# Designing an antibody Fv against bacterial glutathione peroxidase

Target (residues given without a prefix): MTDMNAQNETQARSQATHPELPDRLSIDPRSPHHVAAVFERDVGIRFNGKERHDVEEYCISEGWIKVPAGKTLDRKGQPLLLKLKGAVEPFYRD

Starting Fv (heavy chain HC and light chain LC, each numbered sequentially): VH: QVQLVQSGAEVKKPGASVKVSCKASGYTYDYARIHWVRQAPGQGLEWMGYIMPFYGITKYNEKFKGKATMTSDTSASTAYMELSSLRSDDTAVYYCARKLPFSTKDEYWGQGTTVTVSS VL: DIVMTQSPSTLSASVGDRVTITCKASQSISSSVAWYQQKPGKAPKLLISDASDLESGVPSRFSGSGSGTEFTLTISSLQPDDFATYFCQQTYKSKDTFGQGTKLEIK

This is the structural model for those sequences.
């Protein structure tokens, strides 16, 4: 109970001056799931409790992230993406 | 794969300006953050700021406000940094580096552009 | 702002030596530290991310450790190719903040 309350207060305080992080978010500005105002801030993604730096899209309610399959790019410069199932926690780094 | 190629070395006189380019190839330029970092001779790495090319949104290290102007041309996948009113202490190597929006590490760097300001 | 303080500024060592470079953060940053190697005339090269994760192609004699405010880069058996300048970087926020560098010189 106490740990959950402290965790909730920390999360709420870190988001008090920022837009609420959406359930689904893409780094691609052409995606319908892109929210420009969020990216004016520093955002991080924890996946199964560990931060990942390679996330290109997440969905909290469906429990997945999309990440590059490797370093190989197609001729349009886009990586092949993998969907990984798990617990997703976006956060503001402030 | 992902490459950042910068414009060539520049020699300038005090009071002049210079515009350094950083052309990205291969990867998702539009929604990356392009950071600019300078390194004066024999010195460490000093963050100058970044631009988000898709939005044209910039954030500057306070030290470089008024000195540096960061712009981008998304159709050319190229970021620019212009330095104005050059002084001899602006002599440095200027690097661009790329970060994805959820990333805080600099995996991809340009080769650097040497700017020499001499009277 | 997060300040990264790196020590020592210069380190003299011989081939085969074990060397350790320390970086201290002005606030807790969990494991959010990267280490870079830079040779004269070259851009920095990422060696280690997230305090201990070795980047692809980096020799296994390089290792990193630490959490919170104190972090180390270790080279277990120094090779001639390792004489360079090393920088730590906080990767807790996207604003680049580097340590001042450690020049590793041949003794």
């Amino acid at each position: 109970m106490t740990d959950m309350n402290a965790q909730n207060e920390t999360q709420a305080r870190s988001q008090a001056t920022h837009p609420e992080l959406p359930d689904r978010l893409s780094i691609d500005p052409r995606s319908p799931h892109h929210v420009a105002a969020v990216f004016e801030r520093d955002v991080g993604i924890r996946f199964n409790g560990k931060e990942r730096h390679d996330v290109e899209e997440y969905c909290i309610s469906e429990g997945w992230i999309k990440v590059p399959a490797g370093k190989t790019l197609d001729r349009k410069g886009q990586p092949l993406l993998l969907k990984l199932k798990g617990a997703v926690e976006p956060f503001y780094r402030d | 794969q992902v490459q950042l190629v910068q414009s060539g070395a520049e020699v300038k006189k005090p009071g002049a300006s210079v515009k350094v380019s950083c052309k990205a190839s291969g990867y998702t330029y539009d929604y990356a953050r392009i950071h600019w970092v300078r390194q004066a001779p024999g010195q460490g790495l000093e963050w100058m700021g970044y631009i988000m090319p898709f939005y044209g949104i910039t954030k500057y290290n306070e030290k470089f406000k008024g000195k540096a102007t960061m712009t981008s041309d998304t159709s050319a996948s190229t970021a620019y940094m212009e330095l104005s009113s050059l002084r001899s202490d602006d002599t440095a190597v200027y690097y661009c580096a790329r970060k994805l929006p959820f990333s805080t590490k600099d995996e991809y760097w340009g080769q650097g552009t040497t700017v020499t300001v001499s009277s | 702002d997060i300040v990264m303080t790196q020590s020592p500024s210069t380190l003299s060592a011989s081939v085969g030596d074990r060397v350790t470079i320390t970086c201290k953060a002005s606030q807790s940053i969990s494991s959010s530290v990267a280490w870079y190697q830079q040779k004269p005339g070259k851009a920095p090269k990422l060696l280690i991310s997230d305090a201990s994760d070795l980047e692809s192609g980096v020799p296994s004699r390089f290792s990193g450790s630490g959490s919170g405010t104190e972090f180390t880069l270790t080279i277990s058996s120094l090779q001639p190719d390792d004489f360079a300048t090393y920088f730590c970087q906080q990767t807790y926020k996207s604003k680049d903040t580097f340590g001042q560098g450690t020049k590793l010189e041949i003794k």

All structures and outcomes here are computed predictions, not laboratory measurements.

## The HC loops around Ile27 and Phe39

What do HC Arg33 to Met, HC Leu100 to Trp and LC Tyr92 to Phe do? HC Arg33 salt-bridges Asp42 and hydrogen-bonds to the Phe39 and Arg41 backbones. The leucine grazes Ile27, and the tyrosine grazes Arg93.

Result: The mutant is far less likely to bind, by the model. It cannot be placed reliably, so contacts offer no explanation.

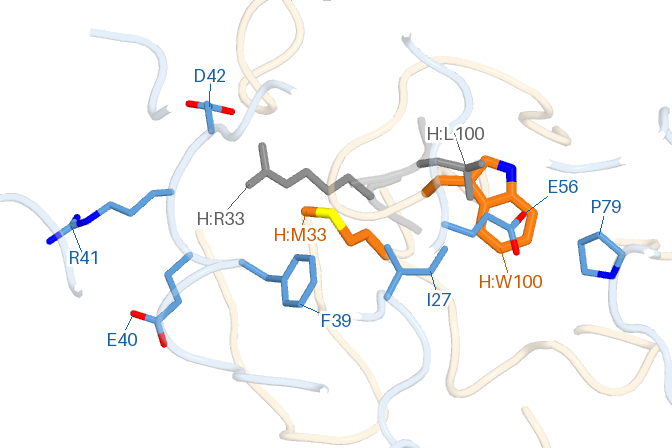
HC Leu100 to Trp and HC Arg33 to Met near Ile27, Phe39 and Asp42, with old side chains gray, new ones orange and target residues blue. Here and below, any dashes link polar atoms that lie close in one sampled model; the description keeps to bonds found in a majority of the models.

What if HC Arg33 to Met comes instead with HC Tyr31 to Lys and HC Pro101 to Leu? The tyrosine lies against Ile27, Asp28 and Pro29, the proline against Ile27 and Phe39.

Result: Predicted binding is much weaker. Again, no dependable pose reveals why.

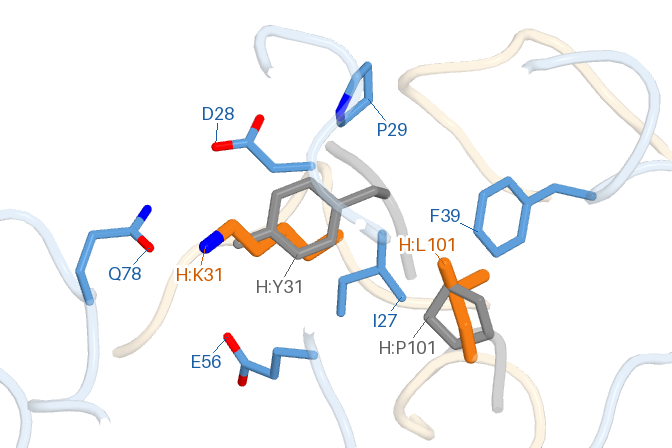
HC Tyr31 to Lys and HC Pro101 to Leu, overlaid on the earlier pose near Ile27, Asp28 and Phe39.

## The CDR3 loops and their neighbours

How do HC Thr104 to Ala and LC Lys93 to Arg fare? The threonine touches Arg93 and hydrogen-bonds through its backbone to His53. The lysine brushes Arg93 and Asp94.

Result: The modelled interaction is about the same. The alanine keeps Arg93 but loses the His53 bond, while the new arginine bonds to the target's Arg93 backbone. Gains and losses may cancel.

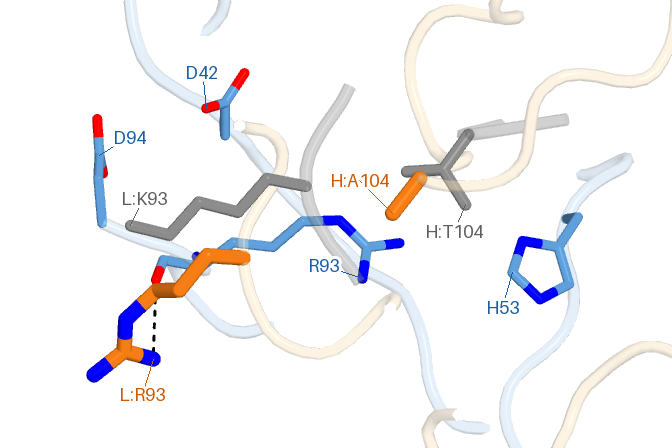
HC Thr104 to Ala and LC Lys93 to Arg near His53 and Arg93.

What follows from HC Phe102 to Glu and HC Lys105 to Glu? The phenylalanine nestles among Leu25, Ile27, Phe39, Val43, Ile45, Val55 and Tyr58. The lysine rests on His53.

Result: This mutant is expected to be a weaker binder. In a different pose, HC Glu102 bonds to the His53 backbone near the like-charged Asp54, and HC Glu105 has no stable contact. A carboxylate probably suits the hydrophobic pocket poorly.

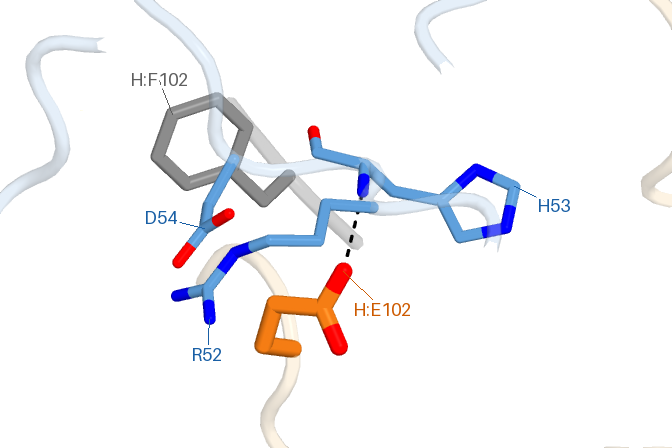
HC Phe102 to Glu near His53 and Asp54, with the old binder overlaid on the new pose.

What about HC Phe102 to Leu in that pocket, with HC Phe54 to Val and LC Lys93 to Glu? HC Phe54 touches Pro29, and the lysine skims Arg93 and Asp94.

Result: The modelled interaction gets weaker. The pose shifts, with the valine still on Pro29 and the glutamate grazing Asp42. HC Leu102 misses Leu25, Ile45 and Tyr58, suggesting that it underfills the pocket.

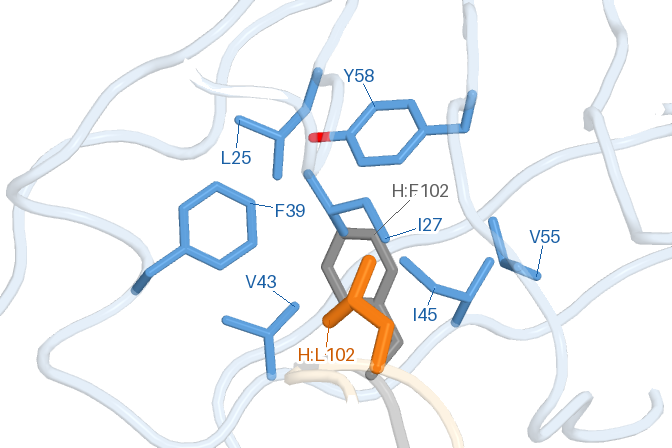
HC Phe102 to Leu among Leu25, Phe39, Ile45 and Tyr58.

What happens with HC Pro101 to Leu and LC Lys93 to Arg? The proline meets Ile27 and Phe39, while the lysine only just reaches Arg93 and Asp94.

Result: The pair is predicted to strengthen binding, and this mutant replaces the start as the running best. HC Leu101 keeps the proline's partners, LC Arg93 bonds to the target's Arg93 backbone, and HC Leu100 settles against Ile27. Leucine may fit this nonpolar patch better, though neither edit is isolated.

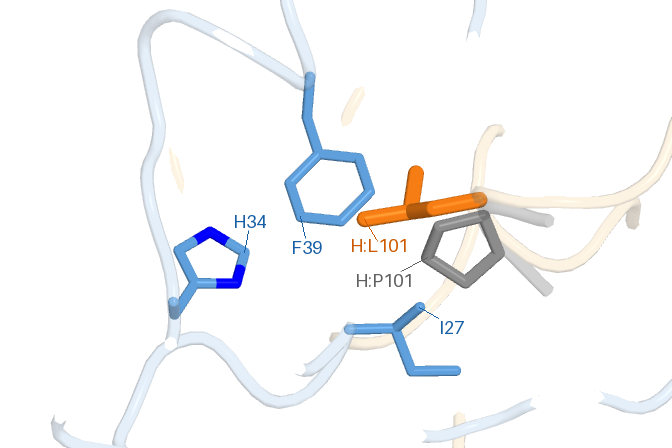
HC Pro101 to Leu beside Ile27, His34 and Phe39.

What comes of HC Leu101 to Asp, LC Tyr92 to Phe and LC Ser94 to Asp? The leucine covers Ile27 and Phe39, the tyrosine grazes Arg93, and the serine hydrogen-bonds to Asp42.

Result: By the model, binding becomes far less likely. No reliable pose emerges, but charge on a nonpolar patch and repulsion from Asp42 are plausible causes.

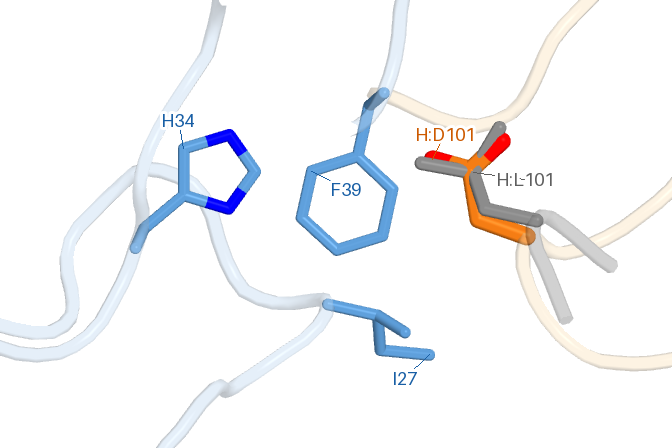
HC Leu101 to Asp beside Ile27 and Phe39.

## CDR-H1 and the acidic residues Asp42 and Glu56

How do HC Tyr27 to Lys, HC Arg33 to Lys and HC Ser103 to Asp fare? Here the tyrosine skims Glu56, the arginine holds Asp42 and nearby backbone, and the serine hydrogen-bonds to His53.

Result: A much weaker binder is expected. HC Lys27 brushes Lys76 and Gln78, and HC Asp103 retains His53. HC Lys33 keeps the salt bridge without the backbone bonds, while HC Thr104 loses its His53 bond. These changes may add up, but none clearly explains so large a drop.

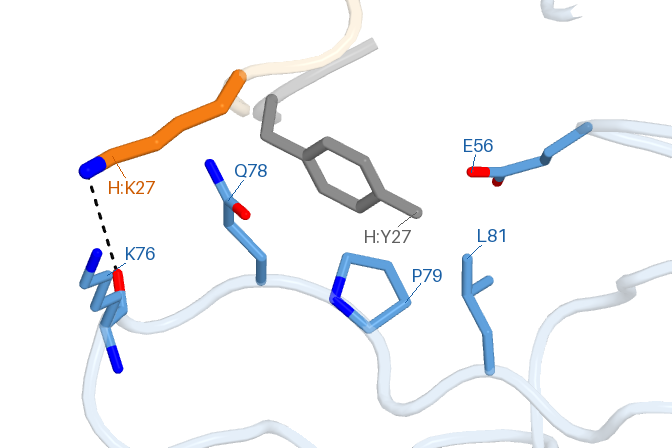
HC Tyr27 to Lys near Glu56, Lys76 and Gln78.

What do HC Tyr31 to Lys, HC Asp106 to Met and LC Tyr92 to Lys do? HC Tyr31 touches Ile27, Pro29 and Glu56 and hydrogen-bonds to Asp28. The aspartate has no stable contact, and LC Tyr92 grazes Arg93.

Result: The modelled interaction gets stronger, making this the running best. HC Lys31 lies along Ile27 and Asp28, salt-bridges Glu56 and hydrogen-bonds to Gln78. That charge pairing plausibly helps, though the other edits, which make little or no contact, could contribute.

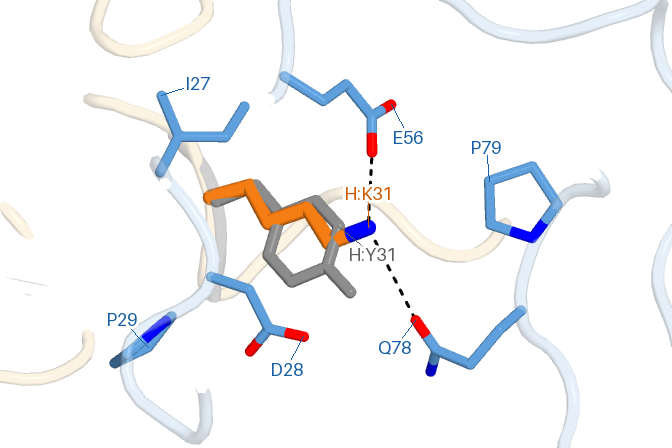
HC Tyr31 to Lys among Ile27, Asp28, Glu56 and Gln78.

## The hydrophobic pocket and His53

What about HC Arg33 to Lys, HC Phe102 to Gly and LC Lys92 to Phe? The arginine pairs with Asp42, HC Phe102 fills the pocket, and LC Lys92 skims Arg93 and Asp94.

Result: These edits are predicted to weaken binding greatly. The pose shifts, HC Lys33 has no lasting partner, and HC Gly102 merely grazes Asp54. LC Phe92 engages Arg93, but probably cannot offset an emptied pocket.

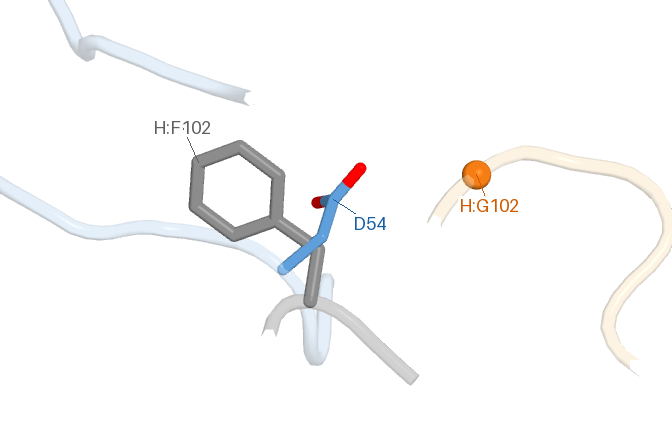
HC Phe102 to Gly near Asp54, with the old binder overlaid on the new pose.

What follows from HC Ile57 to Val, HC Thr104 to Ala and HC Lys105 to Leu? The isoleucine brushes Glu40, the threonine contacts His53 and Arg93, and the lysine rests on His53.

Result: This mutant is more likely to bind, by the model, and becomes the running best. The valine makes no stable contact, the alanine keeps Arg93 and the backbone bond to His53, and HC Phe102 also reaches Glu56. Leucine may suit the His53 ring better than lysine, but the contacts leave the cause open.

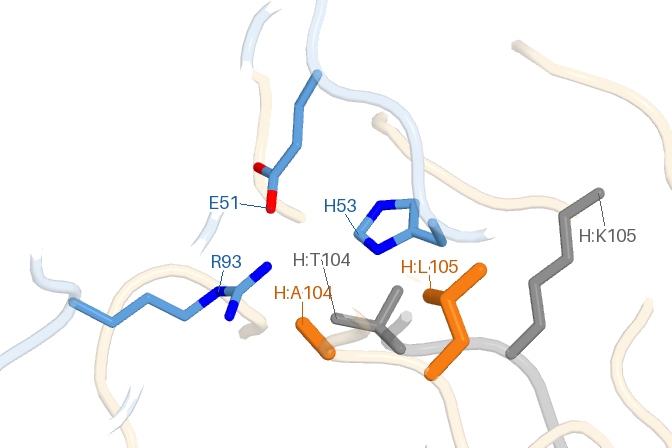
HC Thr104 to Ala and HC Lys105 to Leu near Glu51, His53 and Arg93.

## The rim near Asp28 and Pro29

What happens with HC Thr28 to Asn and LC Ile29 to Val? Neither old residue consistently touches the target.

Result: Predicted binding is essentially unchanged, so the running best stays. The asparagine only grazes Asp28 and Gln78, and the valine finds no partner, so both seem peripheral.

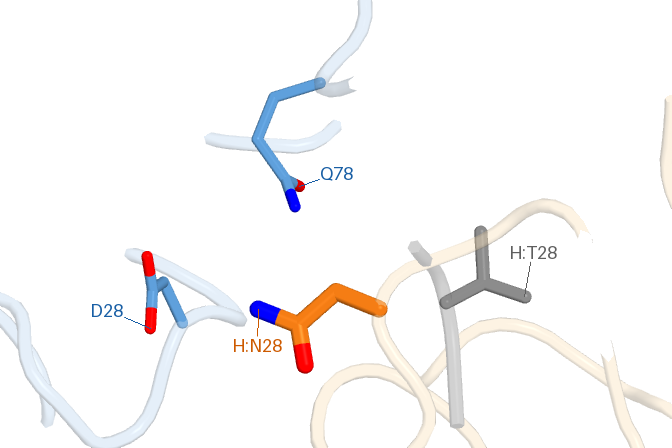
HC Thr28 to Asn near Asp28 and Gln78.

And HC Tyr29 to Phe with HC Phe54 to Lys? The tyrosine lacks a stable contact, while HC Phe54 leans on Pro29.

Result: The modelled interaction holds about level, and neither edit is kept. HC Phe29 stays clear and HC Lys54 still meets Pro29, suggesting that a ring is optional there. HC Asp30 loses its salt bridge to Arg30.

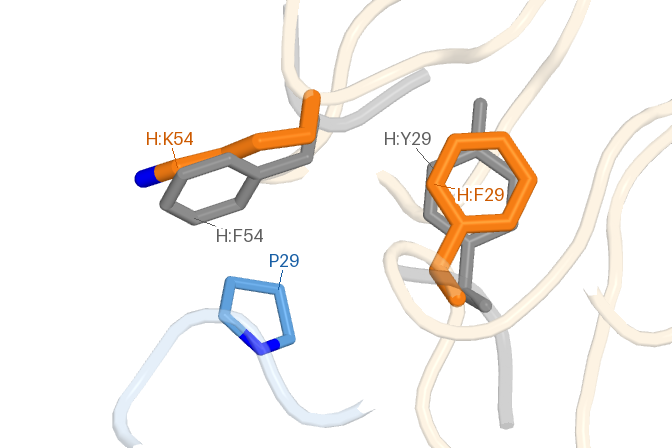
HC Phe54 to Lys and HC Tyr29 to Phe, with the target's Pro29.

## The surface around Phe39, Asp42 and Val55

How do HC Phe102 to Tyr, HC Ser103 to Trp and HC Leu105 to Ile fare? The phenylalanine occupies the pocket, and the others touch His53.

Result: The mutant is expected to be a far weaker binder. The tyrosine retains only Ile27, Phe39 and Val43, the tryptophan spans His53 to Val55, and the isoleucine keeps His53. HC Leu100 and HC Leu101 lose Ile27. The added hydroxyl or bulk may unseat the loop.

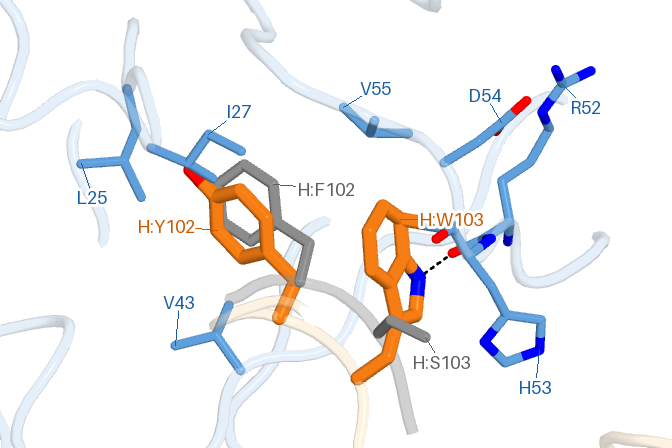
HC Phe102 to Tyr and HC Ser103 to Trp near Ile27, Val43, His53 and Val55.

What comes of HC Lys31 to Met, HC Arg33 to Leu and HC Met52 to Val? The lysine pairs with Glu56, the arginine pairs with Asp42, and HC Met52 touches Phe39.

Result: The modelled interaction gets weaker. HC Met31 keeps only Ile27 and Asp28, HC Leu33 has no steady partner, and HC Val52 scarcely reaches Phe39. Lost polar bonds and packing probably outweigh a new salt bridge from HC Lys99 to Asp42.

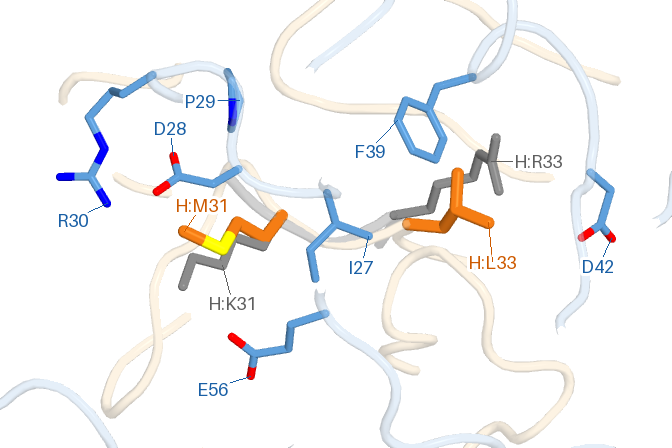
HC Lys31 to Met and HC Arg33 to Leu near Asp28, Asp42 and Glu56.

What do HC Arg33 to Met, HC Phe54 to Tyr and HC Leu100 to Gln do? The arginine holds Asp42 and nearby backbone, the phenylalanine meets Pro29, and the leucine meets Ile27.

Result: Binding is about as likely as before, by the model, and the running best stands. The tyrosine and glutamine preserve the old contacts. The methionine makes no stable contact, but LC Ser94 gains a hydrogen bond to Asp42, perhaps compensating.

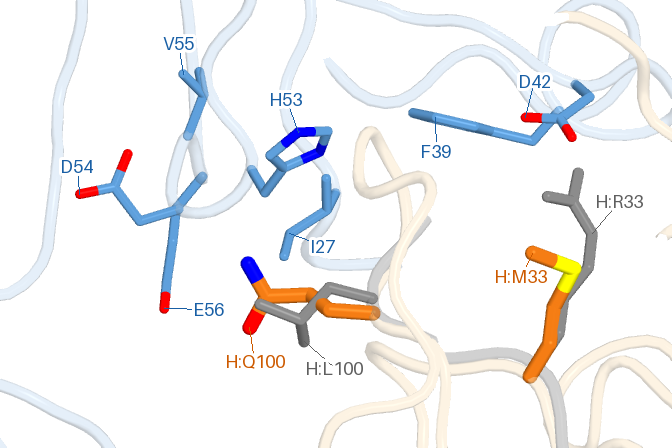
HC Leu100 to Gln and HC Arg33 to Met near Ile27, Phe39 and Asp42.

## The whole interface

The best design carries HC Tyr31 to Lys, Ile57 to Val, Pro101 to Leu, Thr104 to Ala, Lys105 to Leu and Asp106 to Met, plus LC Tyr92 to Lys and Lys93 to Arg. It is expected to be a far stronger binder than the start.

Final Fv: VH: QVQLVQSGAEVKKPGASVKVSCKASGYTYDKARIHWVRQAPGQGLEWMGYIMPFYGVTKYNEKFKGKATMTSDTSASTAYMELSSLRSDDTAVYYCARKLLFSALMEYWGQGTTVTVSS VL: DIVMTQSPSTLSASVGDRVTITCKASQSISSSVAWYQQKPGKAPKLLISDASDLESGVPSRFSGSGSGTEFTLTISSLQPDDFATYFCQQTKRSKDTFGQGTKLEIK

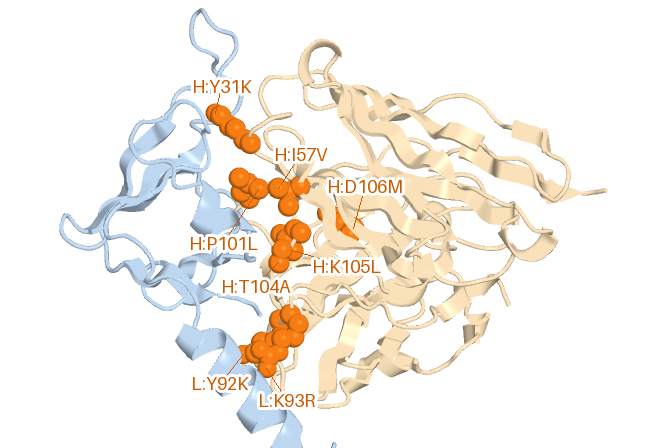
The final complex, with the target pale blue, the binder pale orange and side chains that differ from the start as orange spheres.

Because edits came in groups, preferences at single positions are inferences. The predictions favor phenylalanine at HC 102 in the hydrophobic pocket, with leucines at HC 101 against Ile27 and Phe39 and at HC 105 against His53. They also favor lysine at HC 31, reaching Glu56 and Gln78. Arginine at HC 33 suits Asp42, though it is replaceable in at least one setting, and HC 54 tolerates lysine or tyrosine.

The predicted changes to avoid are shrinking HC 102, putting acids on the hydrophobic patch or beside Asp42, and crowding HC 102 and 103 with larger side chains.